Q: A proline near the N terminus of the target, Ribonuclease P protein component 1, sits against a tryptophan of the starting nanobody. Here are both chains.

Target: MITPQNILRHELTGLDVRVEQAQNQYLNGISGLVVRETRHMVFVKTGTGVKKVAKKGVIFRFTLPSGKRVDVTGAVLDMAPEKRINMRIKR

Starting nanobody: QVQLQESGGGLVQAGGSLRLSCAASGHLDSTYWMGWFRQAPGKEREFVGAINPNGLIRSYADSVKDRFTISRDNAKNTVYLEMNNLKPEDTAVYYCAARREDGDSNLEEEEVDYWGQGTQVTVSS

This is the structural model for those sequences.
Amino acid sequence: MITPQNILRHELTGLDVRVEQAQNQYLNGISGLVVRETRHMVFVKTGTGVKKVAKKGVIFRFTLPSGKRVDVTGAVLDMAPEKRINMRIKR
Amino acid sequence: QVQLQESGGGLVQAGGSLRLSCAASGHLDSTYWMGWFRQAPGKEREFVGAINPNGLIRSYADSVKDRFTISRDNAKNTVYLEMNNLKPEDTAVYYCAARREDGDSNLEEEEVDYWGQGTQVTVSS
């Protein structure tokens, strides 16, 4: 089960997401379902279509199945999804 | 050993703001998730929010989203909870909590390694 503690090691596809803050102000408030993730981008299906959002320069708010909201600074997601999911969390 | 001490609680009118602080003593370093729980009279203690060791991941209960902000200053071993637009239902004893990061663990009440003694927040109508 995805949690705030393990979100960095989890696939993001299928999560509800909102752009809480972006350096490019026109990205603020984009929200919807994560449908794809690449090394540098998160693709969000919105009511008007799929939006491509760069991971760097963005704070994402994910809503987990538990109901918790998790704000993640996008720079920590800015790597290939398969590498991130297999990453050992440094202690 | 780690001791957590909350401060900043008190009486405030609805719509007001408070900032809670939780200072850690001992050898709490940047390997701990820090967080806040609260317990209202006659209710179970509930999760409020948490922040990961480096501060780049923050989580909140749905009931406090957009009104509360959690932050930390690792140089001072202190975590903060800024509470805005307070409502009478926010009245509770607020507890600081620390949980050692080990990858896949949740920050659930049963997983907390260290608790503070709590600080009372009372929101009057």
């Amino acid at each position: 089960m995805i949690t705030p503690q393990n979100i960095l090691r989890h696939e993001l596809t299928g999560l509800d997401v909102r752009v809480e803050q972006a350096q490019n102000q026109y990205l603020n408030g984009i929200s919807g379902l994560v449908v794809r993730e690449t090394r540098h981008m998160v693709f969000v299906k919105t009511g008007t279509g799929v939006k491509k959002v760069a991971k760097k320069g963005v704070i994402f708010r994910f809503t987990l199945p538990s109901g918790k909201r998790v704000d993640v600074t996008g720079a920590v997601l800015d790597m290939a999804p398969e590498k991130r999911i297999n990453m050992r969390i440094k202690r | 050993q780690v001791q957590l001490q909350e401060s900043g609680g008190g009486l405030v009118q609805a719509g007001g703001s408070l900032r809670l602080s939780c200072a850690a003593s001992g050898h709490l370093d940047s390997t701990y998730w820090m967080g806040w729980f609260r317990q209202a009279p006659g209710k179970e203690r509930e999760f409020v929010g948490a922040i990961n060791p480096n501060g780049l991941i923050r989580s909140y209960a749905d009931s406090v989203k957009d009104r509360f902000t959690i932050s930390r200053d690792n140089a001072k071993n202190t975590v903060y909870l800024e509470m805005n637009n307070l409502k009478p239902e926010d009245t509770a004893v607020y507890y600081c909590a620390a949980r050692r990061e080990d990858g896949d663990s949740n920050l659930e009440e049963e997983e907390v390694d260290y608790w503070g003694q709590g600080t009372q927040v009372t929101v009057s109508s």

What else makes up the site?

A: The proline, Pro4, belongs to a loop running from Thr3 to Arg9. Nearby, a target strand from Lys68 to Thr73 pairs with the backbone in and just after the binder's CDR2. Numbering is sequential along each chain, not an antibody scheme. All structures and binding effects here are model predictions, not experimental findings.

Q: Call the best design so far the parent. Its Ile57 packs on target Ile7, Leu8 and Val72, and its Ser59 on Pro4 and Val70. Is the I57V, S59N variant a stronger binder?

A: No, it is predicted to be weaker, with no reliable pose. Valine may fill the greasy patch less well, but either edit could be responsible.

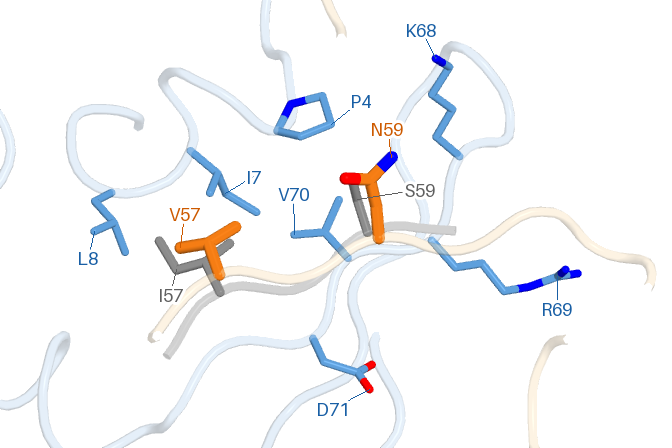
I57V and S59N near target Pro4, Ile7, Leu8 and Val70, with old side chains gray, new ones orange and target residues blue. Dashes in these pictures mark polar contacts in a single prediction; the text follows the consensus of the predictions, so the two can differ.

Q: Binder Ser59 has those same neighbors, Glu101 rests on target Ile89, and Asp102 and Ser105 graze Arg91 and Gln5. Do S59T, E101D, D102R and S105T undermine the parent's binding?

A: Yes, the prediction is worse. The model finds no convincing placement, so contacts cannot explain the loss.

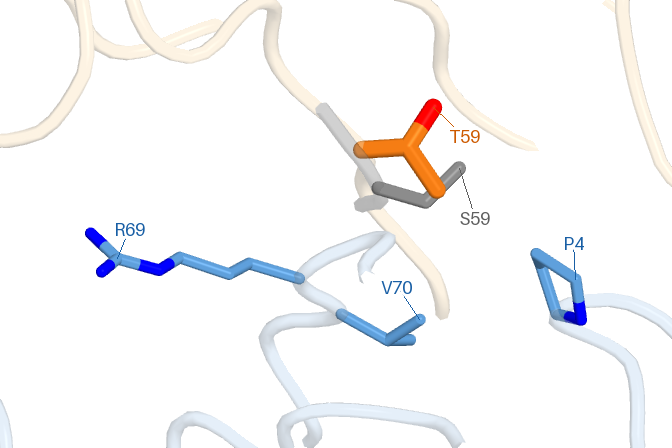
S59T beside target Pro4, Arg69 and Val70.

Q: Binder Asp104 forms a salt bridge with target Arg9, and the Leu107 backbone hydrogen-bonds to Gln5. How would you classify binding after D104E and L107F?

A: Increased, in the model, so this becomes the parent. Glu104 keeps the bridge, while Phe107 only brushes target Lys68. Binder Ser105 and Asn106 gain backbone hydrogen bonds to Thr3 and Lys68, perhaps because CDR3 settles differently, though Ile57 loses Val72.

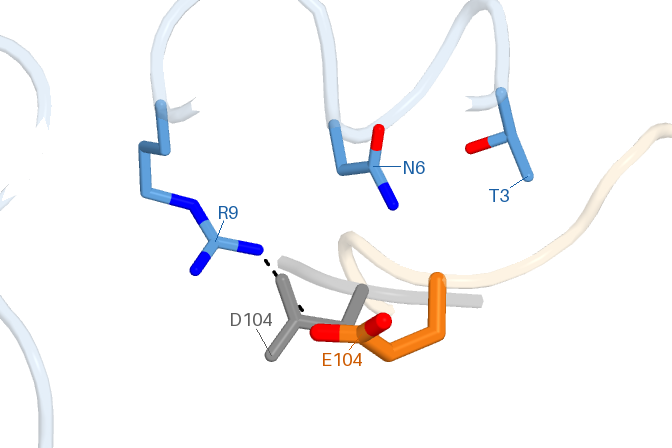
D104E with target Thr3, Asn6 and Arg9.

Q: Binder Leu56 and Arg58 pair backbones with target Thr73 and Asp71, and Leu56 packs on Thr73 and Val76. Ser105 touches Thr3 and Gln5. Do L56T, R58K and S105R raise, lower or preserve binding?

A: They raise predicted binding and are carried forward. Thr56 and Lys58 keep the pairing, and threonine, which suits strands, keeps the packing. Arg105 hardly reaches Gln5, and salt bridges to target Arg9 and Arg69 disappear, so the contacts leave the gain unexplained.

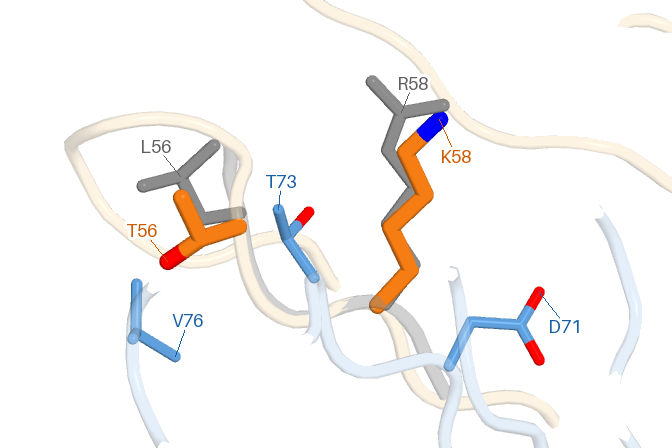
L56T and R58K along target Asp71, Thr73 and Val76.

Q: Binder Thr56 now lies on target Thr73 and Val76, and Arg105 skims Gln5. What happens to affinity with T56R and R105H?

A: Predicted affinity falls. Both new residues make much the same contacts, but binder Lys65 comes close to target Arg69. Repulsion between those positive charges may contribute.

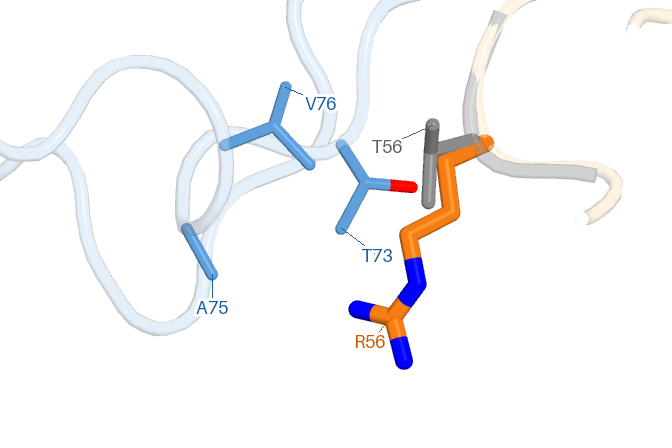
T56R near target Thr73, Ala75 and Val76.

Q: Binder Asn106 makes only glancing contact with target Thr3 and Gln5. Is the N106E variant a stronger binder?

A: Yes, it is predicted to be stronger and becomes the parent. Glu106 packs on Thr3, and binder Glu104 regains its bridge to Arg9. An extra negative charge plausibly suits a surface bearing Arg9 and Lys68.

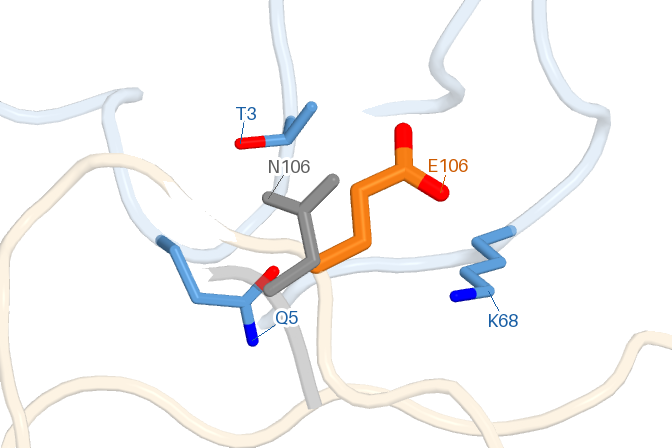
N106E among target Thr3, Gln5 and Lys68.

Q: Binder Thr56 pairs with target Thr73, Ile57 packs on Ile7 and Leu8, Asp102 has no steady partner, and the Gly103 backbone bonds to Arg9. Do T56G, I57K, D102K and G103D undermine the parent's binding?

A: Yes, severely, according to the model, which offers no dependable pose. Glycine could loosen the paired strand, and lysine would put charge against a hydrophobic patch, but neither is tested alone.

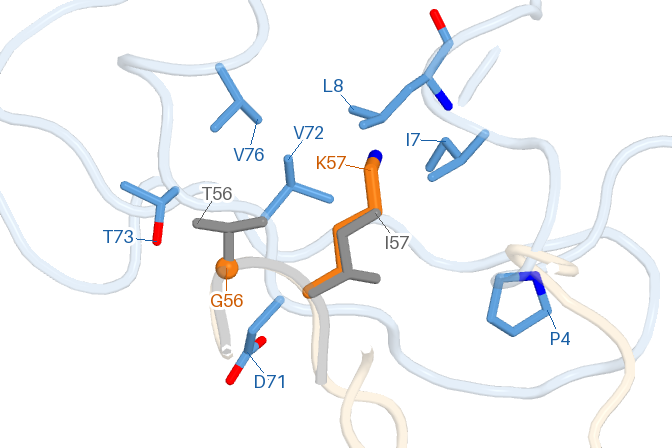
T56G and I57K laid onto the earlier pose, near target Ile7, Leu8, Thr73 and Val76.

Q: The backbones of binder Gly103 and Phe107 bond to target Arg9 and Gln5, while Thr31 has no lasting contact. How would you classify binding after T31N, G103P and F107Q?

A: Predicted binding is increased, and all three stay. Asn31 remains free, Pro103 packs on target Ile89, and Gln107 bonds to the Met1 backbone. Binder Glu106 now bonds to Thr3 and packs on Gln5 and Asn6. A closer fit to this loop may outweigh the salt bridges that Glu104 and Glu108 lose.

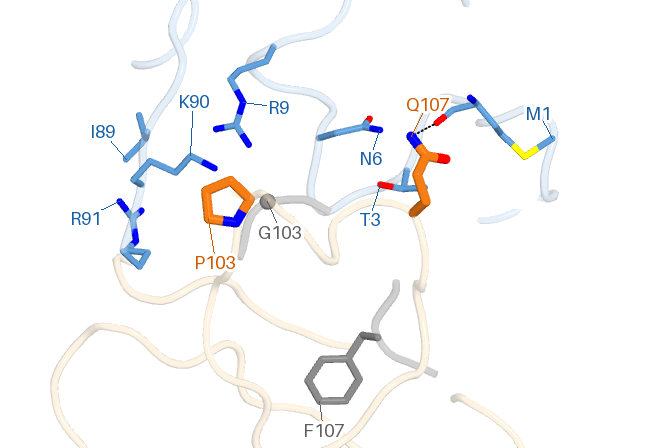
G103P and F107Q with target Met1, Thr3, Arg9 and Ile89.

Q: Binder Trp33 covers target Pro4 and Gln5, Thr56 lies on Thr73 and Val76, and Ile57 on Ile7 and Leu8. Glu109 touches Thr3 and Pro4 and bridges to Lys68. Do W33H, T56N, I57Y and E109A raise, lower or preserve binding?

A: They lower predicted binding sharply, leaving no trustworthy pose. Several packing residues and a salt bridge are disturbed together, so the cause cannot be narrowed down.

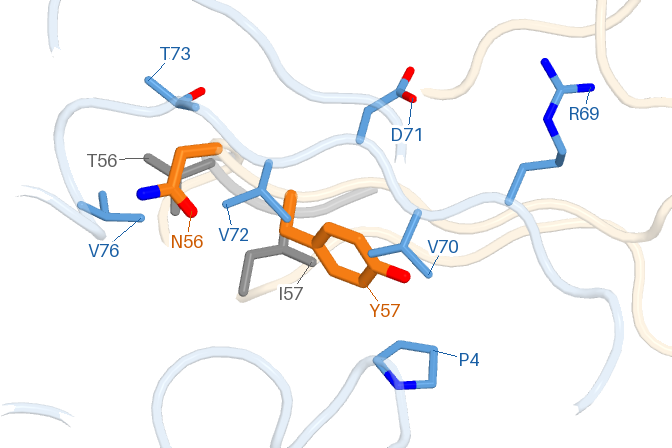
I57Y and T56N laid onto the earlier pose, beside target Val72, Thr73 and Val76.

Q: Binder Ile57 still sits on target Ile7 and Leu8, while Arg100 holds nothing steadily. What happens to affinity with I57Y and R100Y?

A: Predicted affinity falls steeply, and the pose is again uncertain. Position 57 is the likelier cause, since it lies in the interface, where a bulky, polar-tipped ring may not fit.

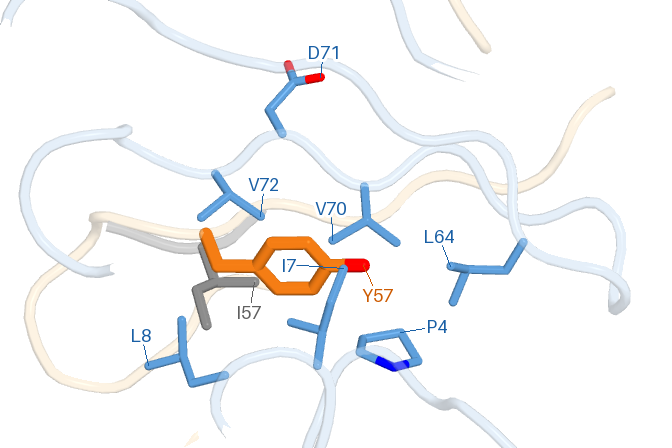
I57Y laid onto the earlier pose, near target Ile7, Leu8 and Val72.

Q: Binder Leu28 and Pro53 have no regular partners, and Gln107 bonds to the backbone of target Met1. Is the L28T, P53G, Q107F variant a stronger binder?

A: No, the model rates it weaker. Thr28 and Gly53 remain out of contact, and Phe107 bonds through its backbone to Gln5 instead. Binder Glu106 loses its Thr3 bond and its packing on Gln5 and Asn6, which may cost more than Glu108's restored bridge to Lys68 repays.

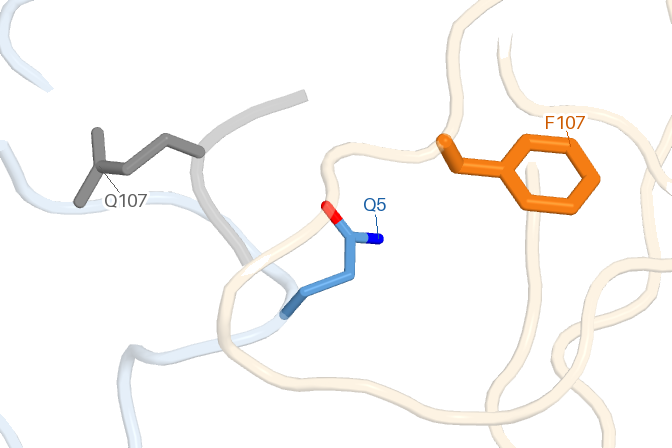
Q107F near target Gln5, with the old binder laid onto the new pose.

Q: Binder Trp33 packs on target Pro4 and Gln5, and Glu110 bridges to Lys68. Do W33Y and E110R undermine the parent's binding?

A: Yes, the predicted loss is large. Tyr33 keeps Gln5 and bonds to the Pro4 backbone, but no longer packs on that proline. Arg110 finds no partner, and binder Thr56 and Glu106 lose hydrogen bonds to Thr73 and Thr3. The smaller ring and the charge reversal are both plausible causes.

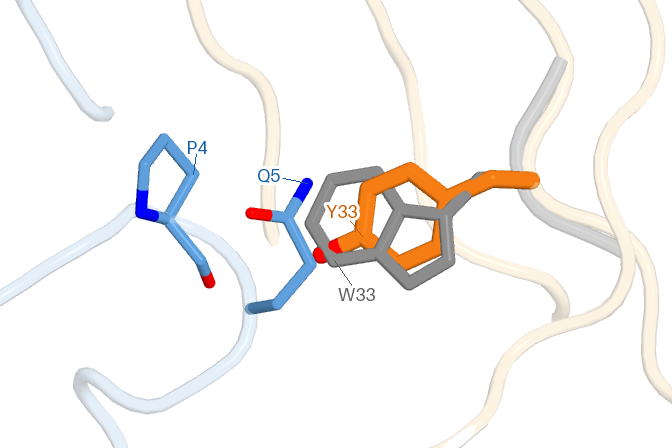
W33Y beside target Pro4 and Gln5.

Q: Binder Arg99 brushes target Gln5, Arg100 is free, and Gln107 bonds to Met1. How would you classify binding after R99L, R100Y and Q107F?

A: About unchanged in the prediction, so the parent stays. Leu99 makes no steady contact, Tyr100 grazes target Arg91, and Phe107 bonds to Gln5. Binder Glu106 again loosens its hold, while Ile57 regains Val72, so gains and losses may cancel. Tolerance of Tyr100 here also points toward Tyr57 in the earlier pair.

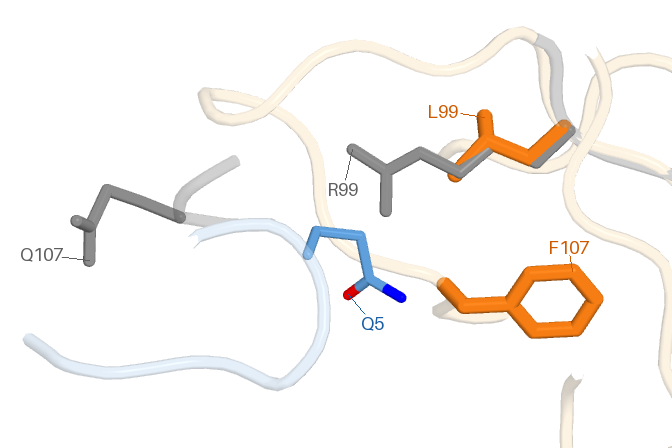
Q107F and R99L near target Gln5, with the old binder laid onto the new pose.

Q: Does Q107F alone, replacing the glutamine that bonds to target Met1, raise, lower or preserve binding?

A: It lowers predicted binding. The Phe107 backbone bonds to Gln5, and binder Glu106 trades its Thr3 bond and its Gln5 and Asn6 contacts for packing on Thr3. Glutamine seems to support that fit in this parent, and removing the two arginines may have offset its loss in the previous variant.

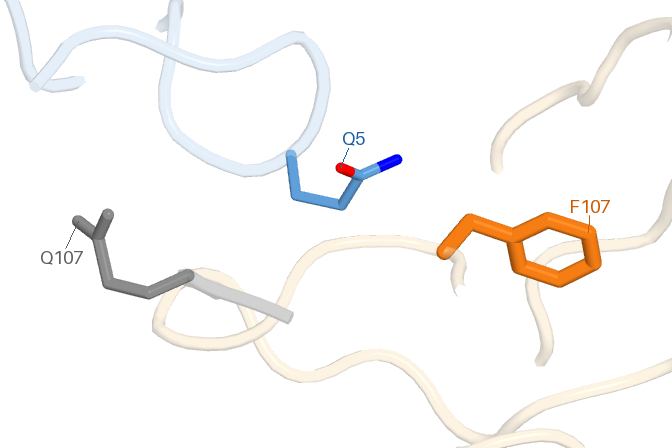
Q107F alone beside target Gln5, with the old binder laid onto the new pose.

Q: Binder Ser59 touches target Pro4, and Glu101 has no stable contact. Glu106 engages Thr3, Gln5 and Asn6 and bridges to Arg9. What happens to affinity with S59N, E101K and E106L?

A: Modelled affinity drops a long way, and the pose shifts. Asn59 packs on Pro4 and Val70, Lys101 stays free, and Leu106 scarcely reaches Gln5. Removing two acids and adding a lysine probably suits this basic surface poorly.

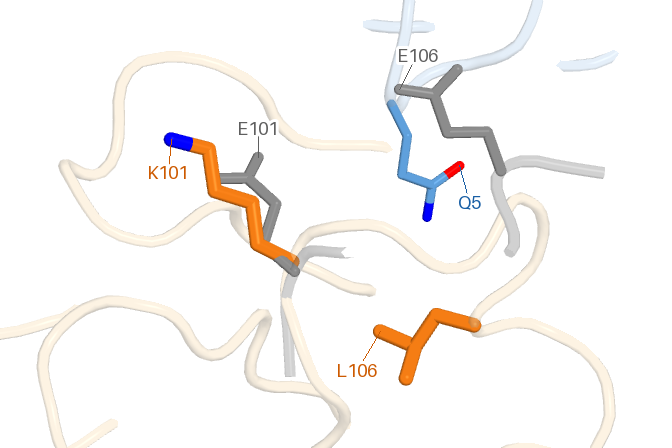
E106L and E101K with target Gln5, the old binder laid onto the new pose.

Q: Binder Ser59 rests on target Pro4, Pro103 on Ile89, Gln107 bonds to Met1, and Glu111 is unengaged. Is the S59Y, P103S, Q107F, E111N variant a stronger binder?

A: Yes, it is predicted to be stronger and replaces the parent. Tyr59 packs on Pro4 and Val70 and hydrogen-bonds to Gln5. Ser103 meets Asn6, Phe107 bonds to Gln5, and Asn111 stays free. The pose shifts, giving binder Glu106 a bridge to Lys68, while Phe47, Ile57 and Tyr60 lose contacts with Lys68, Ile7 and Arg69. Tyrosine's reach across loop and strand may explain a gain despite Q107F, though no variant isolates it.

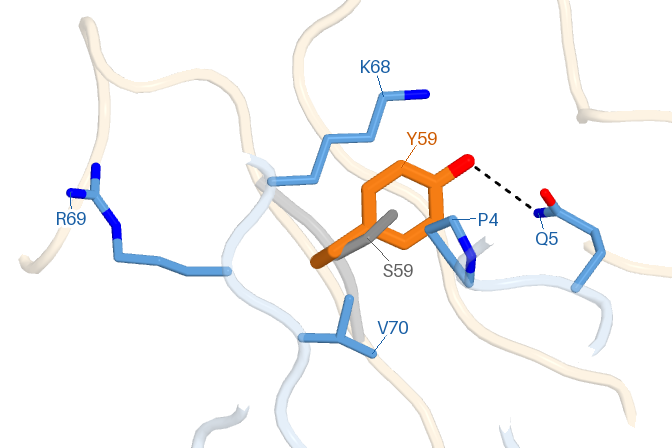
S59Y among target Pro4, Gln5 and Val70.

Q: Which design is best overall?

A: That last variant, predicted to bind far better than the start, with a confidently modelled interface.

Final nanobody: QVQLQESGGGLVQAGGSLRLSCAASGHLDSNYWMGWFRQAPGKEREFVGAINPNGTIKYYADSVKDRFTISRDNAKNTVYLEMNNLKPEDTAVYYCAARREDSEREFEEENVDYWGQGTQVTVSS

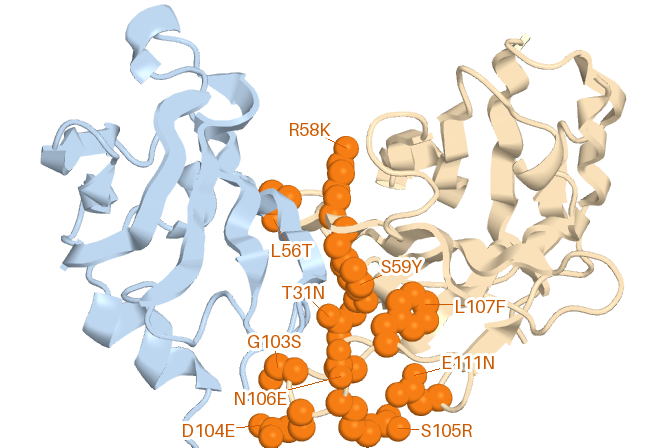
The final complex, target pale blue and binder pale orange, with side chains that differ from the start as orange spheres.

Q: What does this target want from a binder?

A: The predictions favor backbone pairing from binder positions 56 and 58 to target Thr73 and Asp71, with threonine and lysine serving well there. They favor isoleucine at 57 against Leu8, and the aromatic Trp33 and Tyr59 over Pro4 and Gln5. Acids suit the target's positive charges, with binder Asp62, Asp66 and Glu106 meeting Arg69, Arg61 and Lys68. At 107, the choice between glutamine and phenylalanine depends on the other edits.

They argue against replacing Ile57, shrinking Trp33, or swapping CDR3 acids for basic residues, although those warnings all rest on variants with several edits.